Student: The target is the phosphocarrier protein HPr from Bacillota.

Target sequence: MIKKELKITNDMGLHARPAAIFIQHANKYKSNILISKENSTVNAKSIMGVMALSVGNGDEIVLKADGEDEKEAMDDLMNLLEEGLAKLS

Starting minibinder sequence: SDAAERAQEALEDAQADIVEGGGLGREPPGFEEAEKKMRRLLRALRRAIAEIEDEETREYQERLADEWEAYIDVMREEYEKRLAAEEANQ

The two are predicted to dock like this:
Amino acid sequence: MIKKELKITNDMGLHARPAAIFIQHANKYKSNILISKENSTVNAKSIMGVMALSVGNGDEIVLKADGEDEKEAMDDLMNLLEEGLAKLS
Amino acid sequence: SDAAERAQEALEDAQADIVEGGGLGREPPGFEEAEKKMRRLLRALRRAIAEIEDEETREYQERLADEWEAYIDVMREEYEKRLAAEEANQ
């Protein structure tokens, strides 16, 4: 199990196309992937879950990956959140 | 509304199908069939949302419907990229 914290810096956060791309990336992996903001935790592979979390610019989140491909999943998703989503807006 | 909730559940079930069929579509149902089903469910969802009387609930459900649409569009783009790559390699 790998756990990492980060602050969201893209203007749209995890809404619309950035959220869709994040969720598509999460669904490539077999690991259980959770994303948390404040006291709320949701399945990162769920559109309804991620939407309900309402992650915006400046929010701090926690990613958790647990499974056989947890390292690959965490590396991909962290790179996406830190660098990739800003380029895809 | 119960109708909007049922449509959301059906979309979540269909999301699993589109993830499984995201390749060129041998198993499970192919991408195009999965996409058609999800867009039909999305239309049903938007119709159910129009019947919701509570404005705050209706607005939340419309935003969620927009998120579903964006997801389907991204999956379509990824599918088209894969298809183009396969054709170029043949």

Tutor: All structures and binding changes here are computational predictions, not experimental observations.

Student: What does Gln15Phe + Ala70Trp do to the binder?

Tutor: Gln15, on binder helix 1, hydrogen-bonds to the backbone of target Lys45 and rests against target Ile47. Ala70, on binder helix 3, touches target Ala16. The variant ranks lower than the starting design, which remains our reference, the best design so far. No reliable binding pose emerges. The lost hydrogen bond or either bulky ring could be responsible.

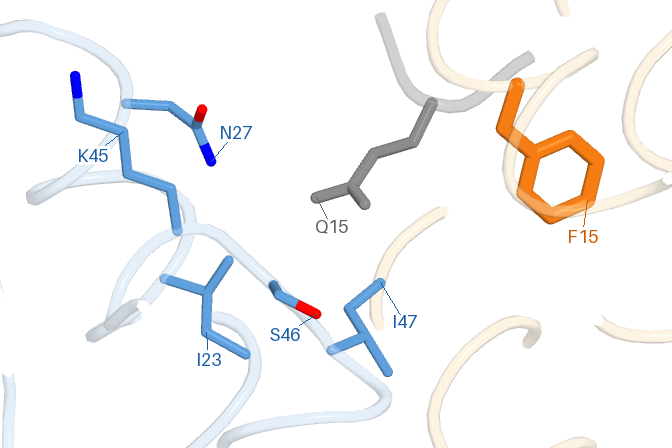
Gln15Phe overlaid on the reference pose, with the old side chain gray, the new one orange, and target residues, including Lys45 and Ile47, blue. Throughout, dashed lines are the polar contacts of just the one model drawn; only those that persist from model to model count as bonds in the text.

Student: What about Val19Lys + Ala70Ser?

Tutor: Val19, on binder helix 1, lies against target Asn27, and Ala70 against target Ala16. This pair is predicted to weaken binding, and its placement is uncertain. Both mutations make a nonpolar contact residue polar, which may be unfavorable, but their effects cannot be separated.

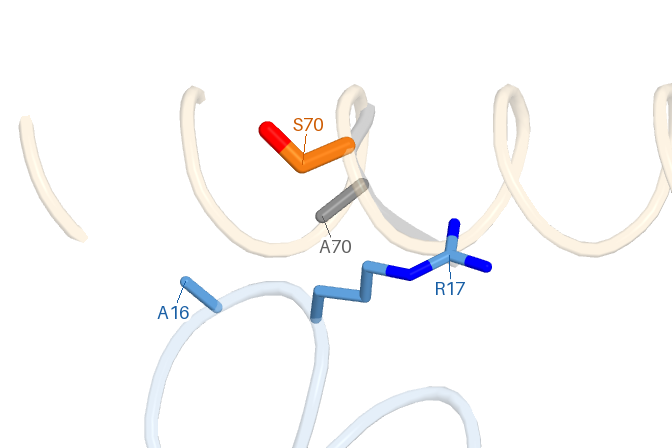
Ala70Ser overlaid on the reference pose, beside target Ala16 and Arg17.

Student: And Glu12Asn + Ala70Val?

Tutor: Glu12, on binder helix 1, touches target Met48, while Ala70 meets target Ala16. The variant ranks higher and becomes the reference, so both mutations carry forward. Asn12 keeps the Met48 contact, and Val70 reaches target Arg17 as well as Ala16. A somewhat larger nonpolar side chain may fill that space better, though removing the charge at position 12 could matter too.

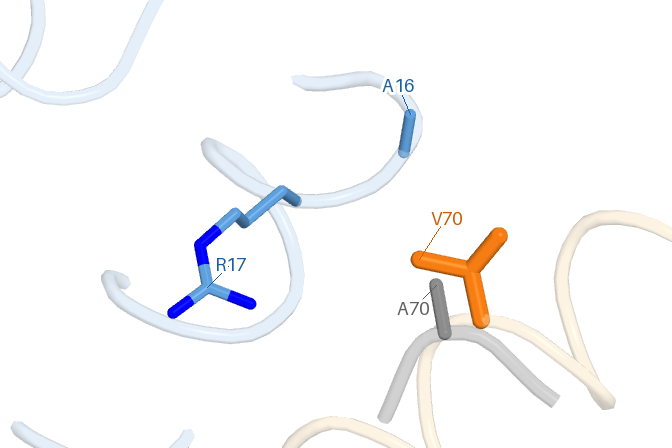
Ala70Val with target Ala16 and Arg17.

Student: How does Gln8Asn fare?

Tutor: Gln8, on binder helix 1, only grazes target Met48 in this reference. The ranking is essentially unchanged, so Gln8 stays. The shorter Asn8 settles against Met48, and binder Tyr60 gains a contact with target Met51, but these additions bring no clear advantage.

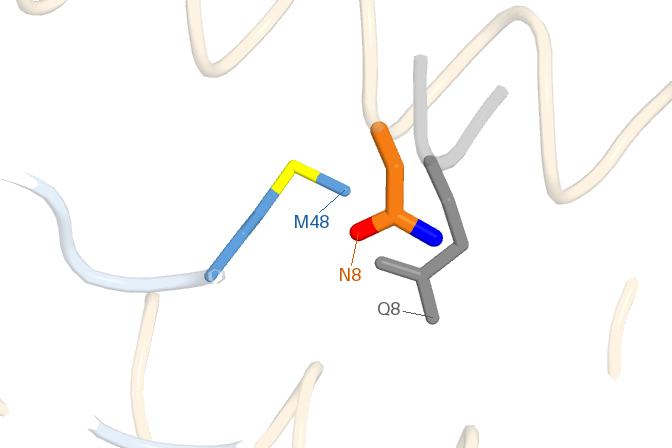
Gln8Asn beside target Met48.

Student: What happens with Glu78His?

Tutor: Glu78, on binder helix 3, leans on target Gln24. Histidine is predicted to weaken binding greatly, and the model cannot place the variant with confidence. Losing the negative charge or glutamate's preference for helices might contribute, but the Gln24 contact alone does not explain so large an effect.

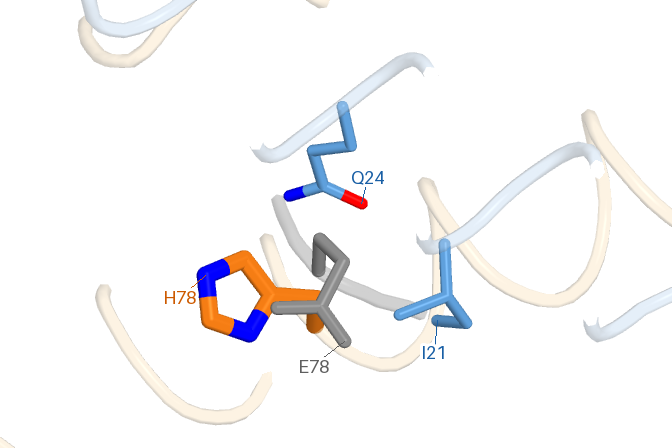
Glu78His overlaid on the reference pose, near target Ile21 and Gln24.

Student: Where does Gln15Ala + Leu64Ala land?

Tutor: Gln15 contacts target Ile47 and bonds to the Lys45 backbone, while Leu64, on binder helix 3, meets target Met51. The pair ranks lower, with no dependable pose. Alanine can neither make that side-chain hydrogen bond nor match leucine's nonpolar reach, so either truncation could account for the drop.

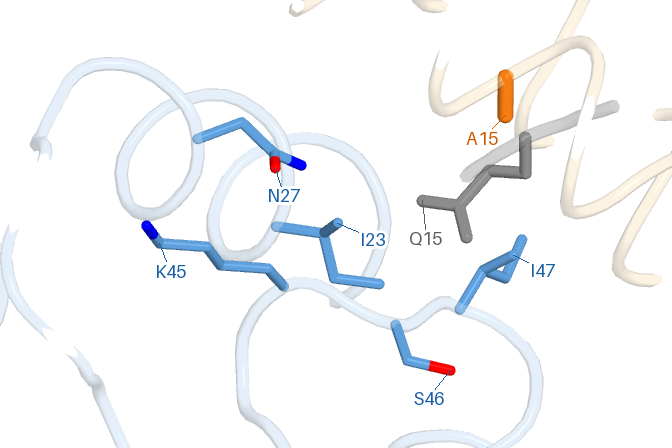
Gln15Ala with nearby target residues, including Lys45 and Ile47.

Student: What is predicted for Tyr71Ile?

Tutor: Tyr71, on binder helix 3, lies across a hydrophobic patch formed by target Ala20, Ile23 and Ile47. With isoleucine the design ranks far lower and has no well-defined pose. Being hydrophobic is apparently insufficient: a shorter, branched side chain probably cannot span the patch as the ring does.

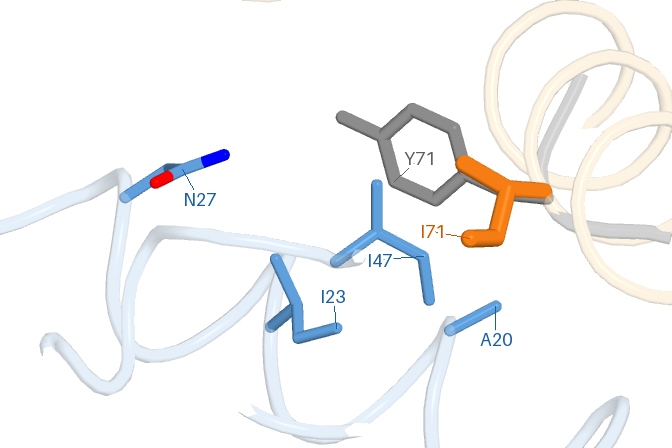
Tyr71Ile overlaid on the reference pose, among target Ala20, Ile23, Asn27 and Ile47.

Student: And Trp68Met?

Tutor: Trp68, also on binder helix 3, covers target Ile47 and Met48. Predicted binding weakens sharply, and the new contacts are too uncertain to describe. Methionine is nonpolar but thin and flexible, so it likely offers these target side chains much less surface than the broad, rigid indole ring.

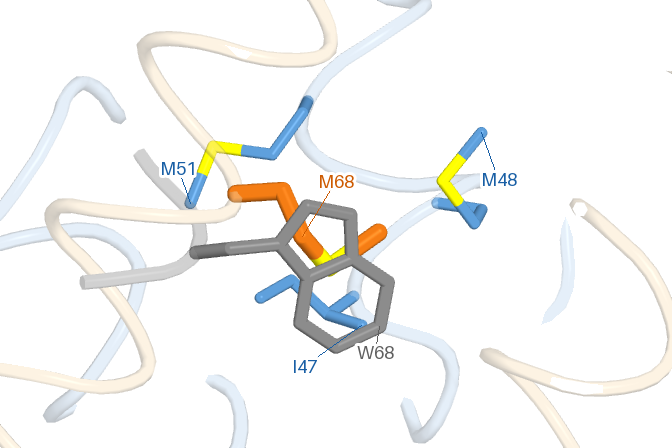
Trp68Met with target Ile47, Met48 and Met51.

Student: What does Gln15Leu do by itself?

Tutor: Gln15 combines packing against target Ile47 with its hydrogen bond to the target backbone at Lys45. Leucine ranks far lower, without a trustworthy pose. It is roughly similar in size and could suit an isoleucine neighbor, but its side chain cannot hydrogen-bond. That suggests the amide matters, consistent with the lower ranks of both pairs that replace Gln15.

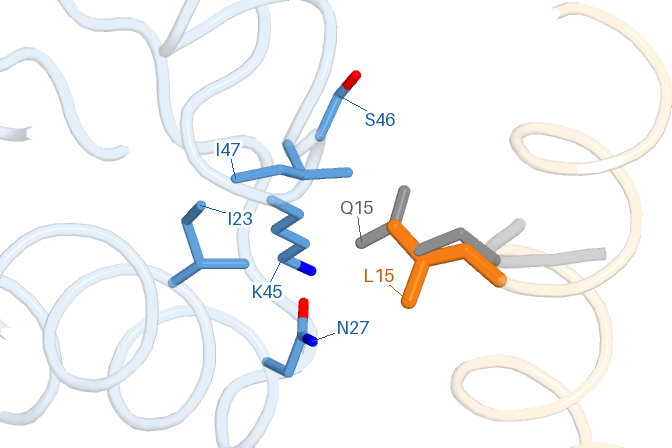
Gln15Leu overlaid on the reference pose, near target Lys45, Ser46 and Ile47.

Student: How about Glu77Trp?

Tutor: Glu77, on binder helix 3, forms a salt bridge with target Arg17. The mutation is predicted to weaken binding severely and leaves the binder's position unresolved. Tryptophan removes the arginine's negative partner, a likely cause, and its bulk may also be hard to accommodate.

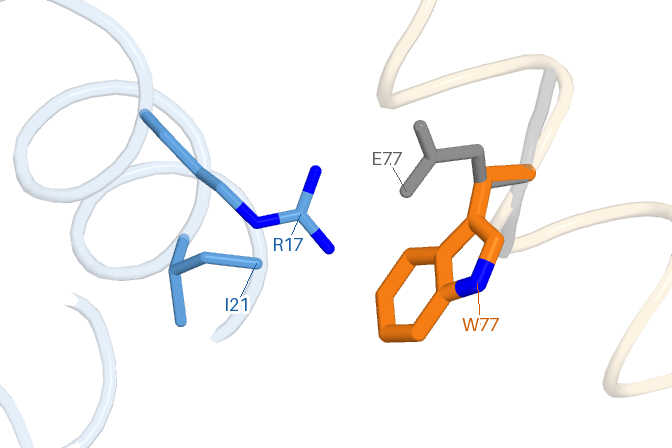
Glu77Trp overlaid on the reference pose, beside target Arg17 and Ile21.

Student: What follows from Val74Ser?

Tutor: Val74, on binder helix 3, nestles among target Arg17, Ala20 and Ile21. This variant ranks far lower, and no convincing complex is predicted. Serine is smaller and polar, so it probably fits poorly against a surface made of nonpolar side chains and the arginine's carbon stem.

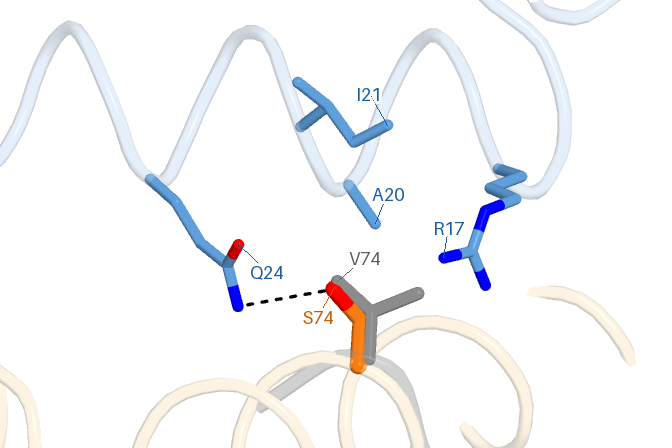
Val74Ser with target Arg17, Ala20, Ile21 and Gln24.

Student: And the combination Leu64Val + Glu77Trp?

Tutor: Leu64 touches target Met51, and Glu77 pairs with target Arg17. Together the mutations rank far lower, again with an uncertain pose. Glu77Trp causes a large drop alone, so this says little about whether valine is tolerated at position 64.

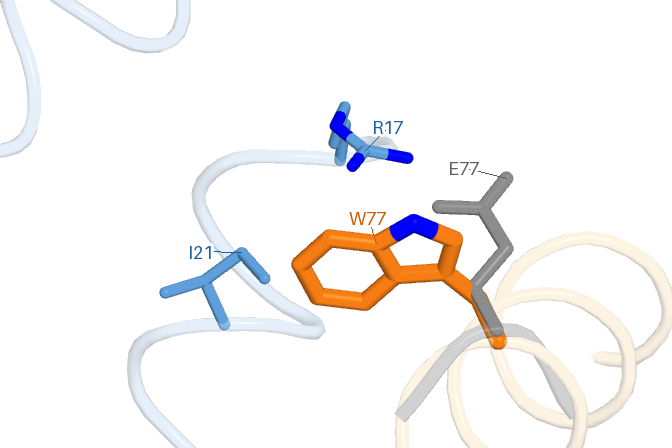
Glu77Trp from the paired variant, overlaid on the reference pose near target Arg17 and Ile21.

Student: How does Val74Ala compare with the reference?

Tutor: It replaces the valine that sits among target Arg17, Ala20 and Ile21. Binding is predicted to be much weaker, and no reliable contacts can be assigned. Since alanine is nonpolar, serine's polarity cannot be the whole explanation at this position. Both results point to a need for valine's volume.

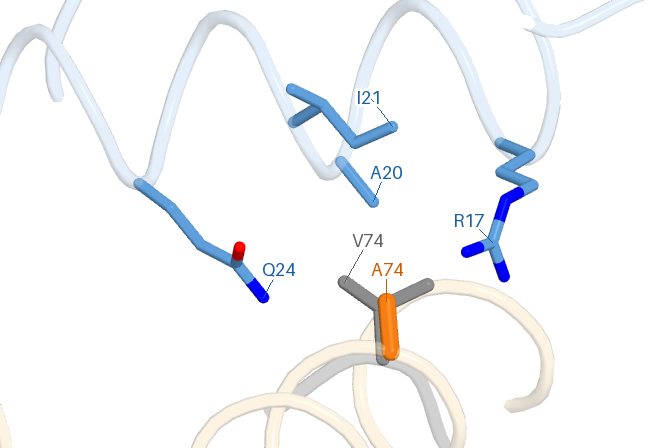
Val74Ala with target Arg17, Ala20, Ile21 and Gln24.

Student: What about Glu67Gln?

Tutor: Glu67, on binder helix 3, touches target His15 and Met51 and hydrogen-bonds to the backbone of target Ala16. Glutamine is predicted to strengthen binding, and this variant becomes the reference. Gln67 keeps the backbone bond and the Met51 contact, leaves His15, and packs against target Ala16 and Ile47. Binder Val70 meanwhile loses its contact with Ala16. A neutral amide may be easier to bury than a charged carboxylate in these largely nonpolar surroundings, while still satisfying the backbone.

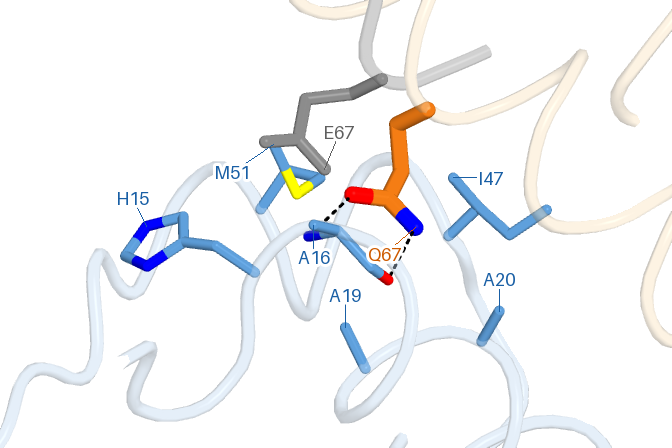
Glu67Gln with surrounding target residues, including His15, Ala16, Ile47 and Met51.

Student: What does Tyr71Asn do in that background?

Tutor: Here binder Tyr71 touches target Gln24 along with Ala20, Ile23 and Ile47. Asparagine ranks far lower, and the binder has no settled placement. A short polar side chain would probably leave much of the hydrophobic patch uncovered.

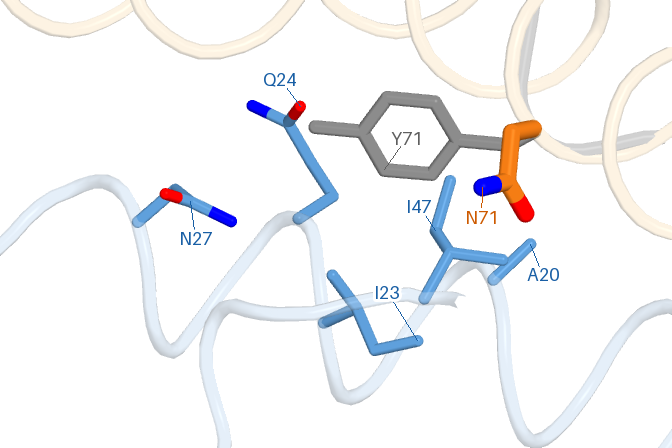
Tyr71Asn overlaid on the reference pose, near target Ala20, Ile23, Gln24 and Ile47.

Student: And Tyr71Asp?

Tutor: This takes the same ring away from target Ala20, Ile23, Gln24 and Ile47. It too is predicted to weaken binding greatly, with no credible pose. Burying a charge may add a penalty, but nonpolar, polar and charged replacements all rank far lower, so the missing ring is the simplest shared explanation.

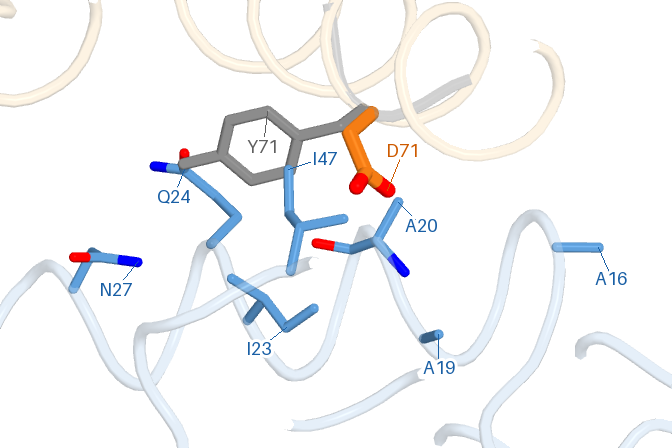
Tyr71Asp overlaid on the reference pose, with target residues including Ala20, Ile23, Gln24 and Ile47.

Student: What does Gln8Asn give on the current reference?

Tutor: Binder Gln8 now rests against target Met48. The variant ranks far higher and takes over as the reference. Asn8 also touches Met48, while binder Glu78 loses its contact with target Gln24, and neither observation explains the gain. The same mutation makes little difference when position 67 is glutamate, so its effect appears to depend on the rest of the binder.

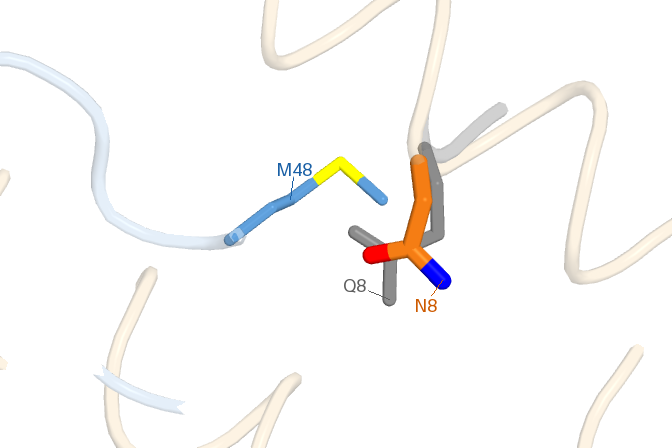
Gln8Asn next to target Met48.

Student: How does Val19His fare?

Tutor: Binder Val19 sits against target Asn27. Histidine ranks lower, so valine stays. His19 still touches Asn27, but binder Asn12 and Trp68 both lose contact with target Met48. The larger ring may shift the binder enough to loosen packing elsewhere.

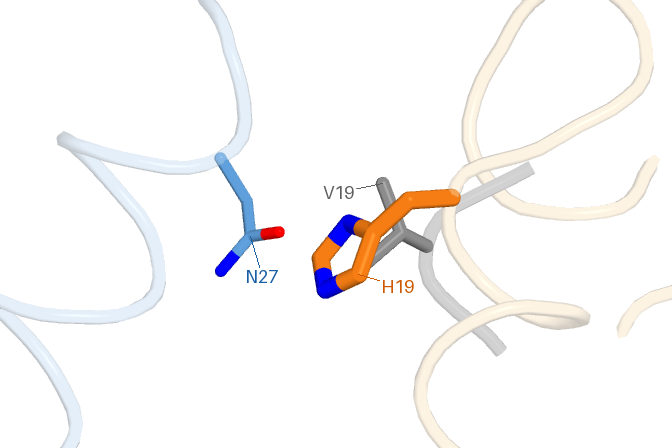
Val19His beside target Asn27.

Student: Which design is best overall?

Tutor: The one carrying Gln8Asn + Glu12Asn + Glu67Gln + Ala70Val. It ranks far higher than the start, and its interface is predicted with confidence.

Final sequence: SDAAERANEALNDAQADIVEGGGLGREPPGFEEAEKKMRRLLRALRRAIAEIEDEETREYQERLADQWEVYIDVMREEYEKRLAAEEANQ

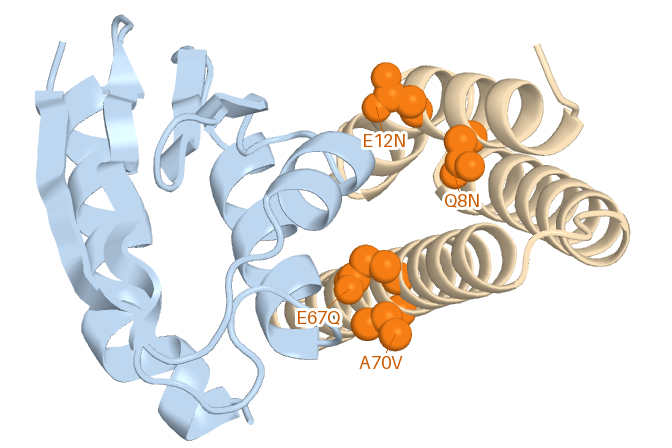
The final complex, with the target pale blue, the binder pale orange, and side chains that differ from the start shown as orange spheres.

Student: So what does this target want from a binder?

Tutor: The predictions favor a well-filled hydrophobic center on binder helix 3. That means large aromatic side chains, with Trp68 over target Ile47 and Met48 and Tyr71 across target Ala20, Ile23 and Ile47, plus valine's bulk at position 74 against target Arg17, Ala20 and Ile21.

Around that center, they favor specific polar partners: binder Gln15 and Gln67 bonding to the target backbone at Lys45 and Ala16 respectively, and binder Glu77 pairing with target Arg17. Beside target Met48, the shorter amide of Asn8 is preferred once Gln67 is present. Binder Asn12 and Val70 are supported only as a pair, and Leu64 covers target Met51, though no variant isolates its contribution.

The predictions argue against replacing the binder's rings at 68 and 71 with smaller side chains, shrinking Val74, or giving up the amide at 15 or the acid at 77. They also favor Val19 and Glu78 over histidine, even though those residues make only modest contact with the target.